Target, an ACT domain-containing protein from Candidatus Avacidaminococcus intestinavium: MSDVLVVQASNEETLLPRLLRVLAQQGLKVKDLRMTISKDEQELELNIVLSTLCAEQAVRLLAKQVAVKNVVRTNRYWQDAI

Starting nanobody: QVQLVESGGGSVQPGESLRLSCQASGRIFSVLDMAWYRQAPGKQRELVARISDGGVKAYGDSAWGRFTISRDNTRNTVYLQMTSLNVEDTAVYYCNGARVGSDGRIVGDDYWGRGTQVTVSS

A model of the two together, with the target as the first chain:
């Protein structure tokens, strides 16, 4: 399973633990994770690889979380553009 | 009962823009998560964009960077602004509205419009 979720959010200390908790509570297993924080430390970006097929539920779930601004569903795994 | 009516579809050339609108009937628009899906001939229907009842946006891979979803709860309308269109964007675009619970599951009625055709050809 290769669904990748890109989450763009405000940088809040409890955000990442909360996102992981709500995904786990719904059986949405994380296979891989990358987090980057903006230079001004106000924003963060999560790239989350799920090992399950329930990506539409995951998109809707993450869009309900406080501090989340955007969610992008993609099939592009860990590819940085030059 | 909610009815969804799409408009704004049509034929355009590559690189051009279109704005789709979806008008909802009924009083519950503000509690619905709204979405645009599309389906090209011979392909599965895919998520283009969605916007939660709280205004949080989500995008599918094909839309990210080019399309913007927005909503106007006073007009019971959701919009899809499409830019930099290409031939692969040719599809029927469907408006969707659903009540979505805090766990991300659809917990209420799942409403669909009849669709509007978008054709991109040179």
């Amino acid at each position: 399973m290769s669904d990748v979720l890109v989450v763009q959010a405000s940088n809040e200390e409890t955000l990442l633990p909360r996102l992981l908790r709500v995904l786990a509570q719904q059986g949405l297993k994380v296979k891989d994770l990358r987090m980057t924080i903006s230079k001004d430390e106000q924003e963060l970006e999560l790239n989350i690889v799920l090992s399950t097929l329930c990506a539409e539920q995951a998109v809707r779930l993450l869009a309900k979380q406080v501090a989340v601004k955007n969610v992008v569903r993609t099939n592009r795994y860990w590819q940085d553009a030059i | 009962q909610v009815q969804l009516v799409e408009s704004g579809g049509g034929s355009v050339q590559p690189g051009e823009s279109l704005r789709l609108s979806c008008q909802a009937s009924g009083r519950i628009f503000s509690v619905l998560d709204m979405a645009w899906y599309r389906q090209a001939p011979g392909k599965q229907r895919e998520l283009v964009a969605r916007i939660s009842d709280g205004g949080v946006k989500a995008y599918g891979d094909s839309a990210w960077g080019r399309f913007t979803i927005s909503r106007d709860n006073t007009r019971n309308t959701v919009y899809l602004q499409m830019t930099s269109l290409n031939v692969e964007d040719t599809a029927v675009y469907y408006c969707n509205g659903a009540r979505v619970g805090s766990d991300g599951r659809i917990v209420g009625d799942d409403y669909w419009g009849r669709g509007t055709q978008v054709t991109v050809s040179s």

The site spans a target helix carrying E56, Q57, R60 and K64, and a neighboring strand from K69 to T74. The nanobody's CDR2 runs alongside the strand, while CDR3 lies against the helix. Residues are numbered sequentially along each chain, without an antibody numbering scheme. All structures and binding changes here are computed, and none has been checked by experiment.

Problem: What does V100A do in the binder's CDR3?

Solution: Computed binding goes down. Valine rests against the target's R60 and K64. Alanine keeps the R60 contact and the backbone hydrogen bond to K64 but no longer packs against that lysine, probably because it is too short.

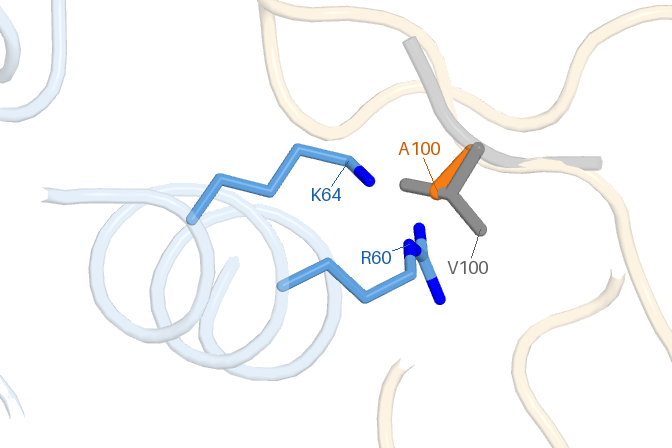
V100A beside target R60 and K64, with the old side chain gray, the new one orange and target residues blue. Dashes in these pictures mark polar contacts in a single prediction; some don't hold up in repeat predictions, and the text doesn't count them.

Problem: How does the starting design respond to D53G in CDR2?

Solution: It becomes a much poorer predicted binder. D53 forms a salt bridge with the target's K64, and with glycine there the complex cannot be modelled reliably. Losing the negative charge is the likely cause.

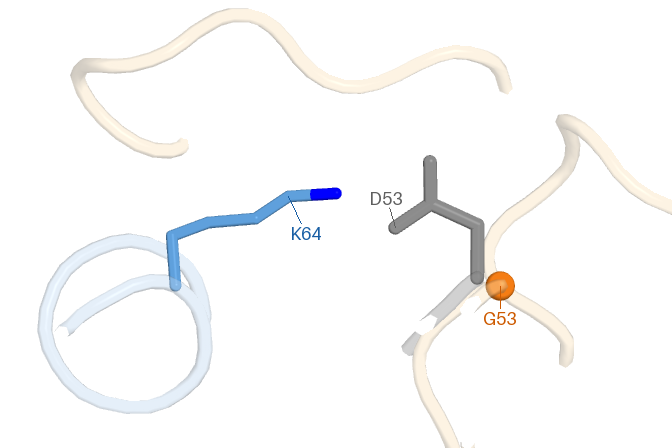
D53G near target K64, overlaid on the earlier pose.

Problem: What happens with G104R in CDR3?

Solution: The variant underperforms badly in silico. Glycine's backbone hydrogen-bonds to the target's R60, whereas the arginine version has no dependable placement. A long, positive side chain may both crowd the helix and repel R60.

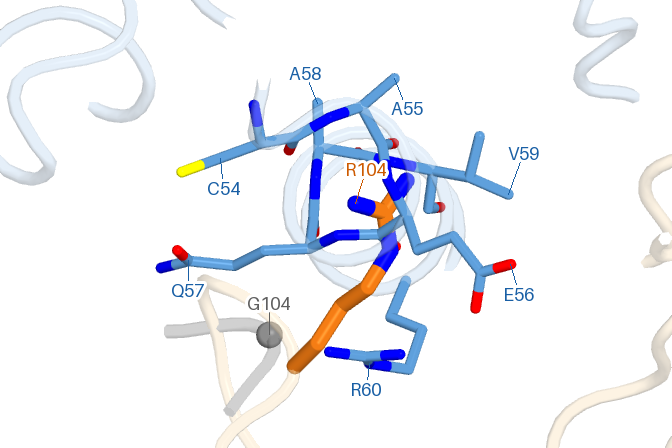
G104R against target residues C54 to R60, overlaid on the earlier pose.

Problem: What is the effect of A58V in CDR2?

Solution: The modelled interaction gets much stronger, making this the best design so far. Alanine touches the target's V71, while valine packs against the target's V59 on the helix. The larger branched group plausibly fills the nonpolar space between strand and helix better.

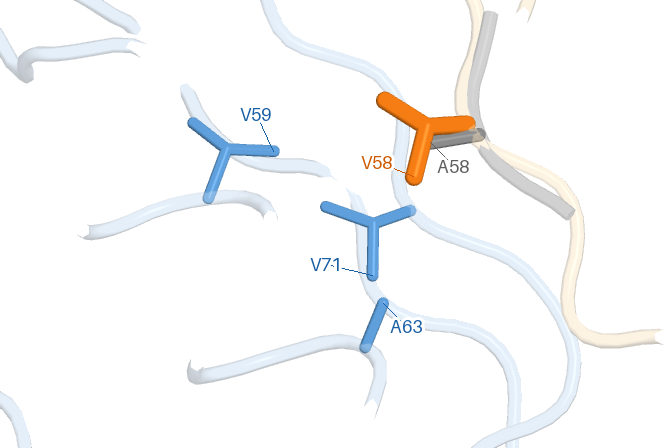
A58V with target V59, A63 and V71.

Problem: With A58V in place, how does S52T in CDR2 fare?

Solution: It gives a better predicted binder and is kept. Serine only grazes the target's K64, and threonine grazes A63 as well. The added methyl may make the fit snugger, though such light contacts explain little.

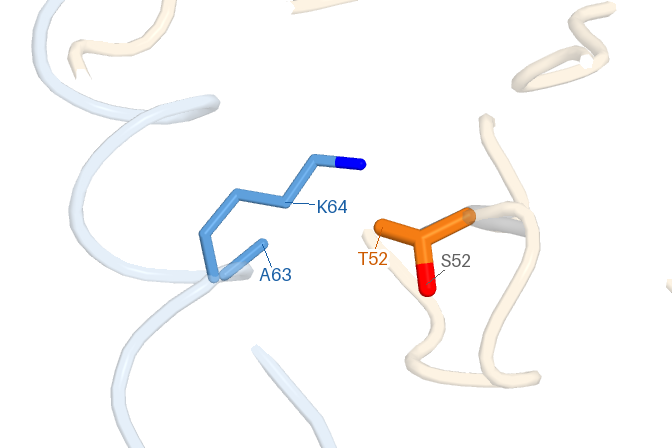
S52T near target A63 and K64.

Problem: What does D109G change in CDR3?

Solution: Computed binding stays about level, and the substitution is not kept. Neither aspartate nor glycine makes lasting contact with the target, so this charge appears to contribute little.

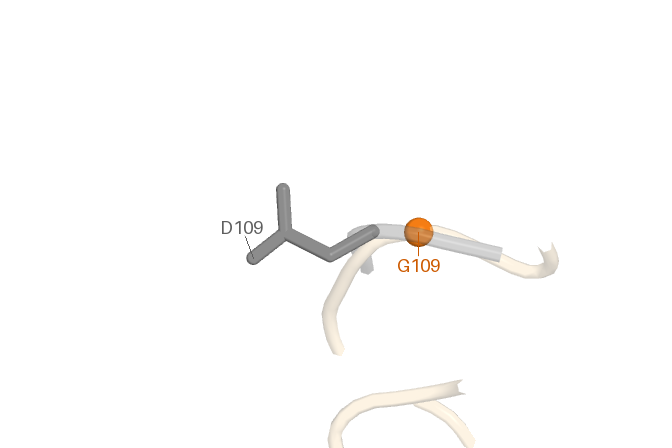
D109G, with no target residue near enough to draw.

Problem: How does V100W compare with the best design so far?

Solution: The modelled interaction is far weaker. Tryptophan keeps valine's contact with the target's R60 but loses K64. The binder's R50 and I106 also stop packing against R60, and G104 loses its backbone hydrogen bond to it. Alanine seems too small for this spot, and tryptophan bulky enough to dislodge its neighbors.

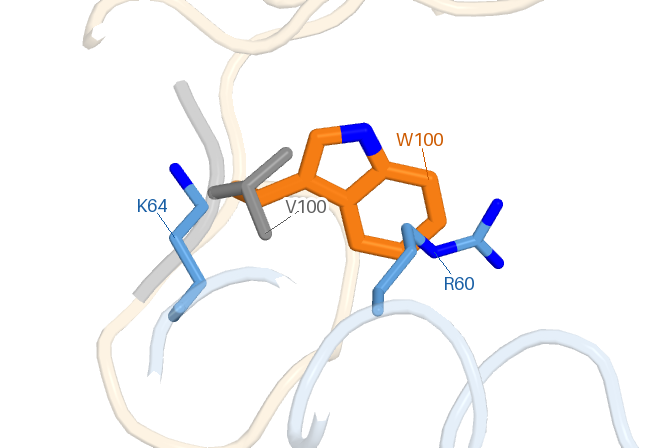
V100W with target R60 and K64.

Problem: What about G101S, one residue along?

Solution: Predicted binding hardly moves, so glycine stays. Both residues just brush the target's K64, and the new hydroxyl finds no steady partner on the target.

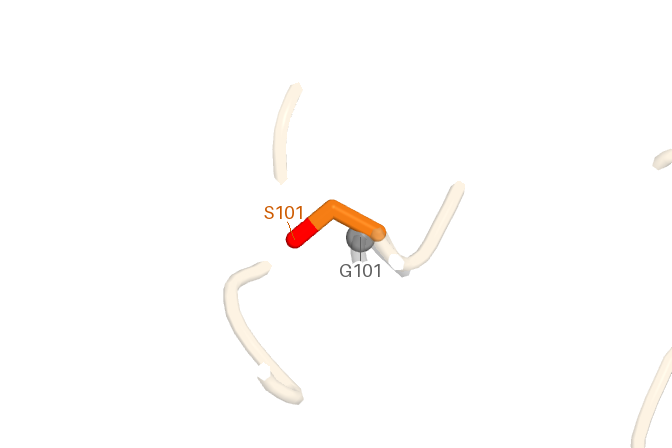
G101S, with no target residue in drawing range.

Problem: What comes of K57T/V107Y, in CDR2 and CDR3 respectively?

Solution: The pair outperforms the best design so far in silico, and both substitutions carry forward. Threonine retains lysine's backbone hydrogen bonds to the target's K69 and V71, the kind that join strands in a sheet, and adds a hydrogen bond to N70. Position 107 stays clear of the target as either residue.

Elsewhere, the binder's Y59 now packs against target N70, its W64 meets target T74, and its V100 makes a backbone hydrogen bond to target K64. T57 offers the more direct explanation, but neither substitution is tested alone.

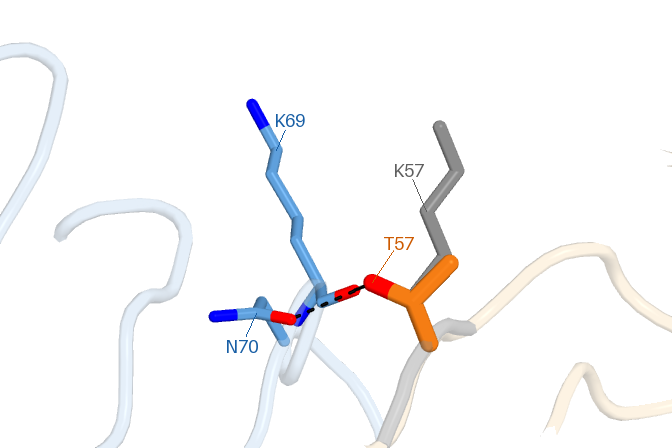
K57T beside target K69 and N70.

Problem: How does D33Q in CDR1 affect the complex?

Solution: Computed binding drops sharply, and no trustworthy binding arrangement emerges. Like the binder's D53, D33 forms a salt bridge with the target's K64. Glutamine can hydrogen-bond but is longer and neutral, which suggests that this lysine needs the charge of both aspartates.

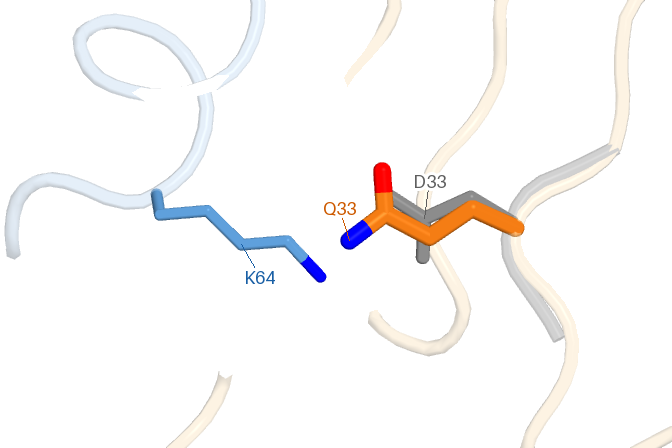
D33Q near target K64, overlaid on the earlier pose.

Problem: What follows from D53V/Y59V in CDR2?

Solution: This is a far poorer predicted binder, with no reliable position on the target. Beforehand, D53 pairs with target K64, while Y59 rests on target N70 and makes backbone hydrogen bonds to V71 and R73. Given D53G, losing the acid may be enough to explain the fall, so Y59V cannot be judged separately.

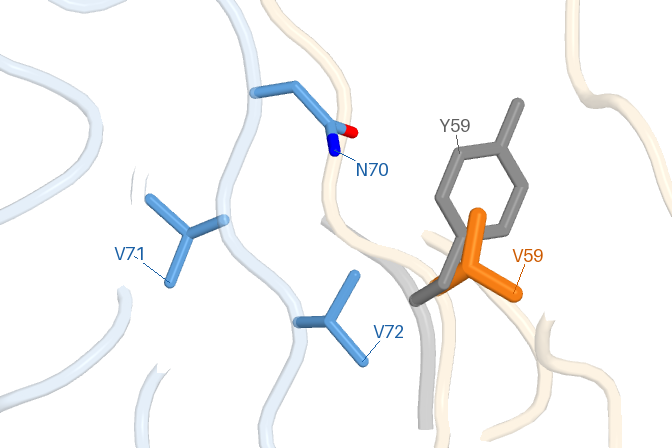
Y59V along target N70, V71 and V72, overlaid on the earlier pose.

Problem: What does V56M do in CDR2?

Solution: It greatly weakens the modelled interaction. Valine nestles among the target's A63, V68 and K69, but methionine holds no lasting contact. The nanobody shifts, and its W64 leaves target T74. Both side chains are hydrophobic, so the trouble is probably methionine's longer, unbranched shape.

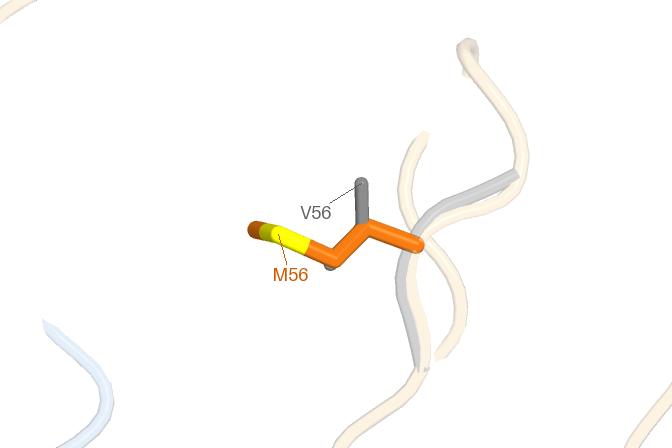
V56M, with the old binder overlaid on the new pose and no target residue near enough to draw.

Problem: How does the design take G104Y?

Solution: Computed binding goes down steeply. Tyrosine packs against the target's L61, but glycine's backbone hydrogen bond to R60 is gone. The binder's V100 loses its R60 packing and its backbone bond to K64, and D103 loses its backbone bond to target Q57. The ring seems to pry CDR3 out of place.

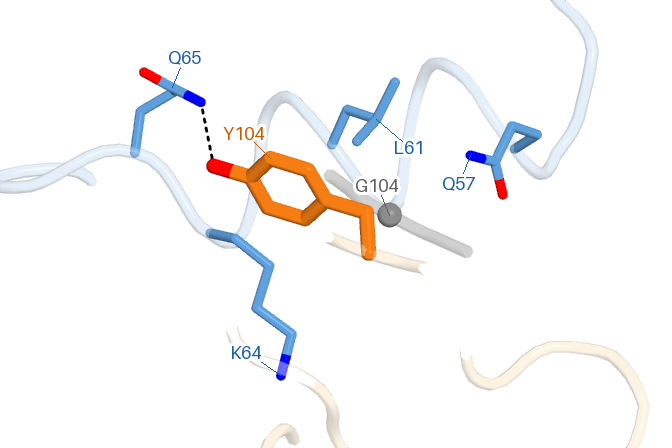
G104Y with target Q57, L61, K64 and Q65, the old binder overlaid on the new pose.

Problem: What is the result of G101L/D103N in CDR3?

Solution: The pair underperforms by a wide margin in silico, and its docking is uncertain. G101 lightly touches the target's K64, and D103 makes a backbone hydrogen bond to Q57. Leucine might crowd the loop, or the lost charge might matter near this basic surface, but the step cannot separate the two.

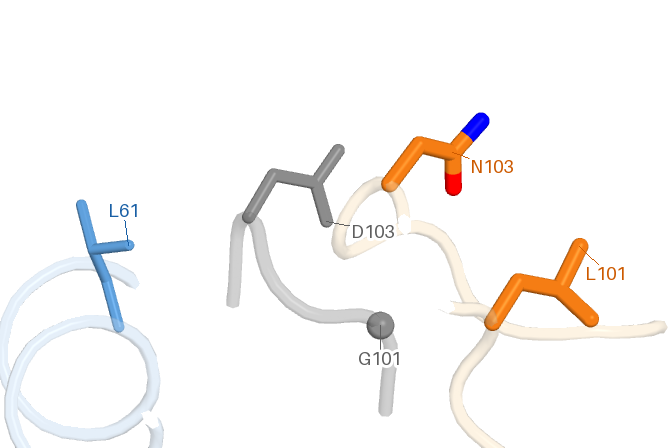
G101L/D103N near target L61, overlaid on the earlier pose.

Problem: And G104F?

Solution: The result is a much poorer predicted binder. Phenylalanine packs against target L61 and trades glycine's backbone hydrogen bond to R60 for one to Q57. The binder's D61 gains packing on target R76, but V100 and D103 lose the same contacts as with tyrosine. Arginine, tyrosine and phenylalanine differ chemically yet all fare badly, pointing to limited room or a backbone shape that suits glycine.

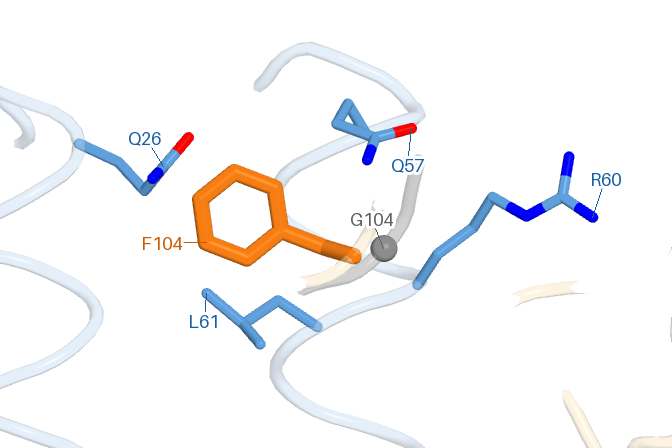
G104F with target Q26, Q57, R60 and L61.

Problem: Where does T57N/I106V, spanning CDR2 and CDR3, leave the design?

Solution: The modelled interaction gets weaker. Asparagine preserves the backbone bonds to target K69 and V71 but loses threonine's hydrogen bond to N70. Valine, a carbon shorter than isoleucine, only skims target R60 instead of packing against it. The binder's Y37 also stops packing on target E56. Either substitution could be responsible.

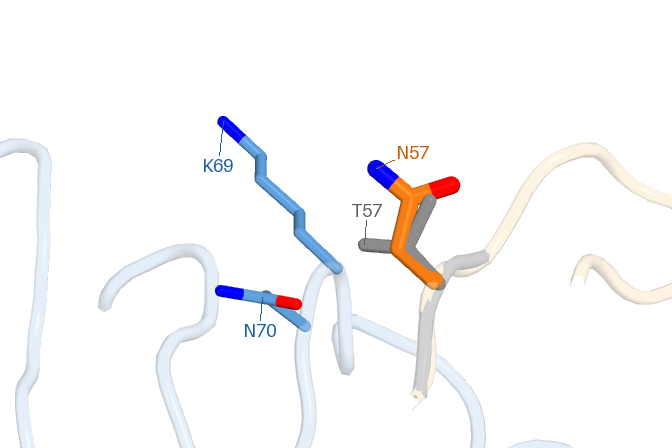
T57N beside target K69 and N70.

Problem: What does Y59D/G101P, also in CDR2 and CDR3, bring?

Solution: Computed binding goes down. Aspartate keeps the backbone bonds to target V71 and R73 and replaces tyrosine's packing on N70 with a hydrogen bond. The binder's T57 gains a backbone bond to N70 too, while proline, like glycine, merely brushes target K64. The new polar contacts may not repay the lost ring, or proline may strain the loop.

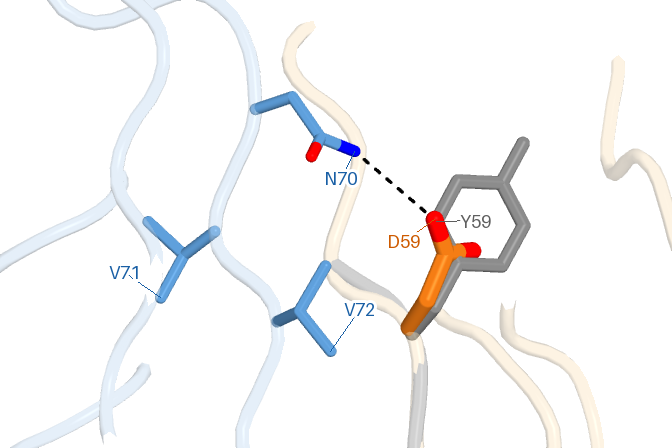
Y59D along target N70, V71 and V72.

The best design overall is S52T/K57T/A58V/V107Y, a far better predicted binder than the start, with a confidently modelled interface.

Its sequence: QVQLVESGGGSVQPGESLRLSCQASGRIFSVLDMAWYRQAPGKQRELVARITDGGVTVYGDSAWGRFTISRDNTRNTVYLQMTSLNVEDTAVYYCNGARVGSDGRIYGDDYWGRGTQVTVSS

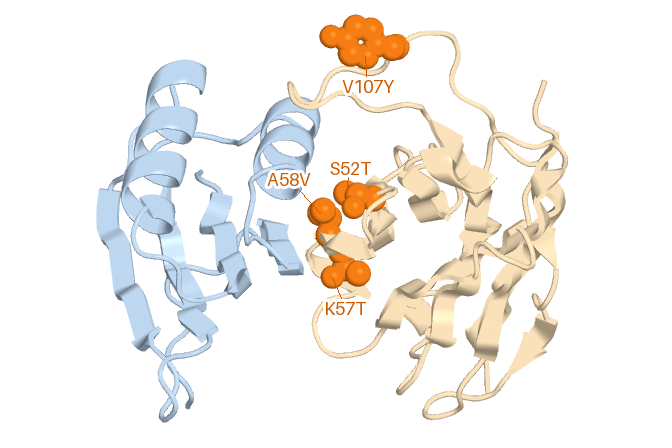
The final complex, with the target pale blue, the binder pale orange and the side chains that differ from the start as orange spheres.

Along the target's strand, the predictions favor a CDR2 that pairs backbone to backbone with K69, V71 and R73, extended by the framework's D61. Compact, branched side chains suit this stretch of the binder: valine at 56 and 58, and threonine at 52. Threonine at 57 and tyrosine at 59 both engage target N70, though their support comes only from paired substitutions.

On the helix, the predictions favor aspartates at binder positions 33 and 53 to meet target K64. Target R60 is best served by a medium-sized valine at binder position 100 and glycine at 104, with I106 packing alongside. The changes to avoid are removing either of those acids, swapping V56 for a long methionine, shrinking or greatly enlarging V100, and putting a bulky side chain at 104.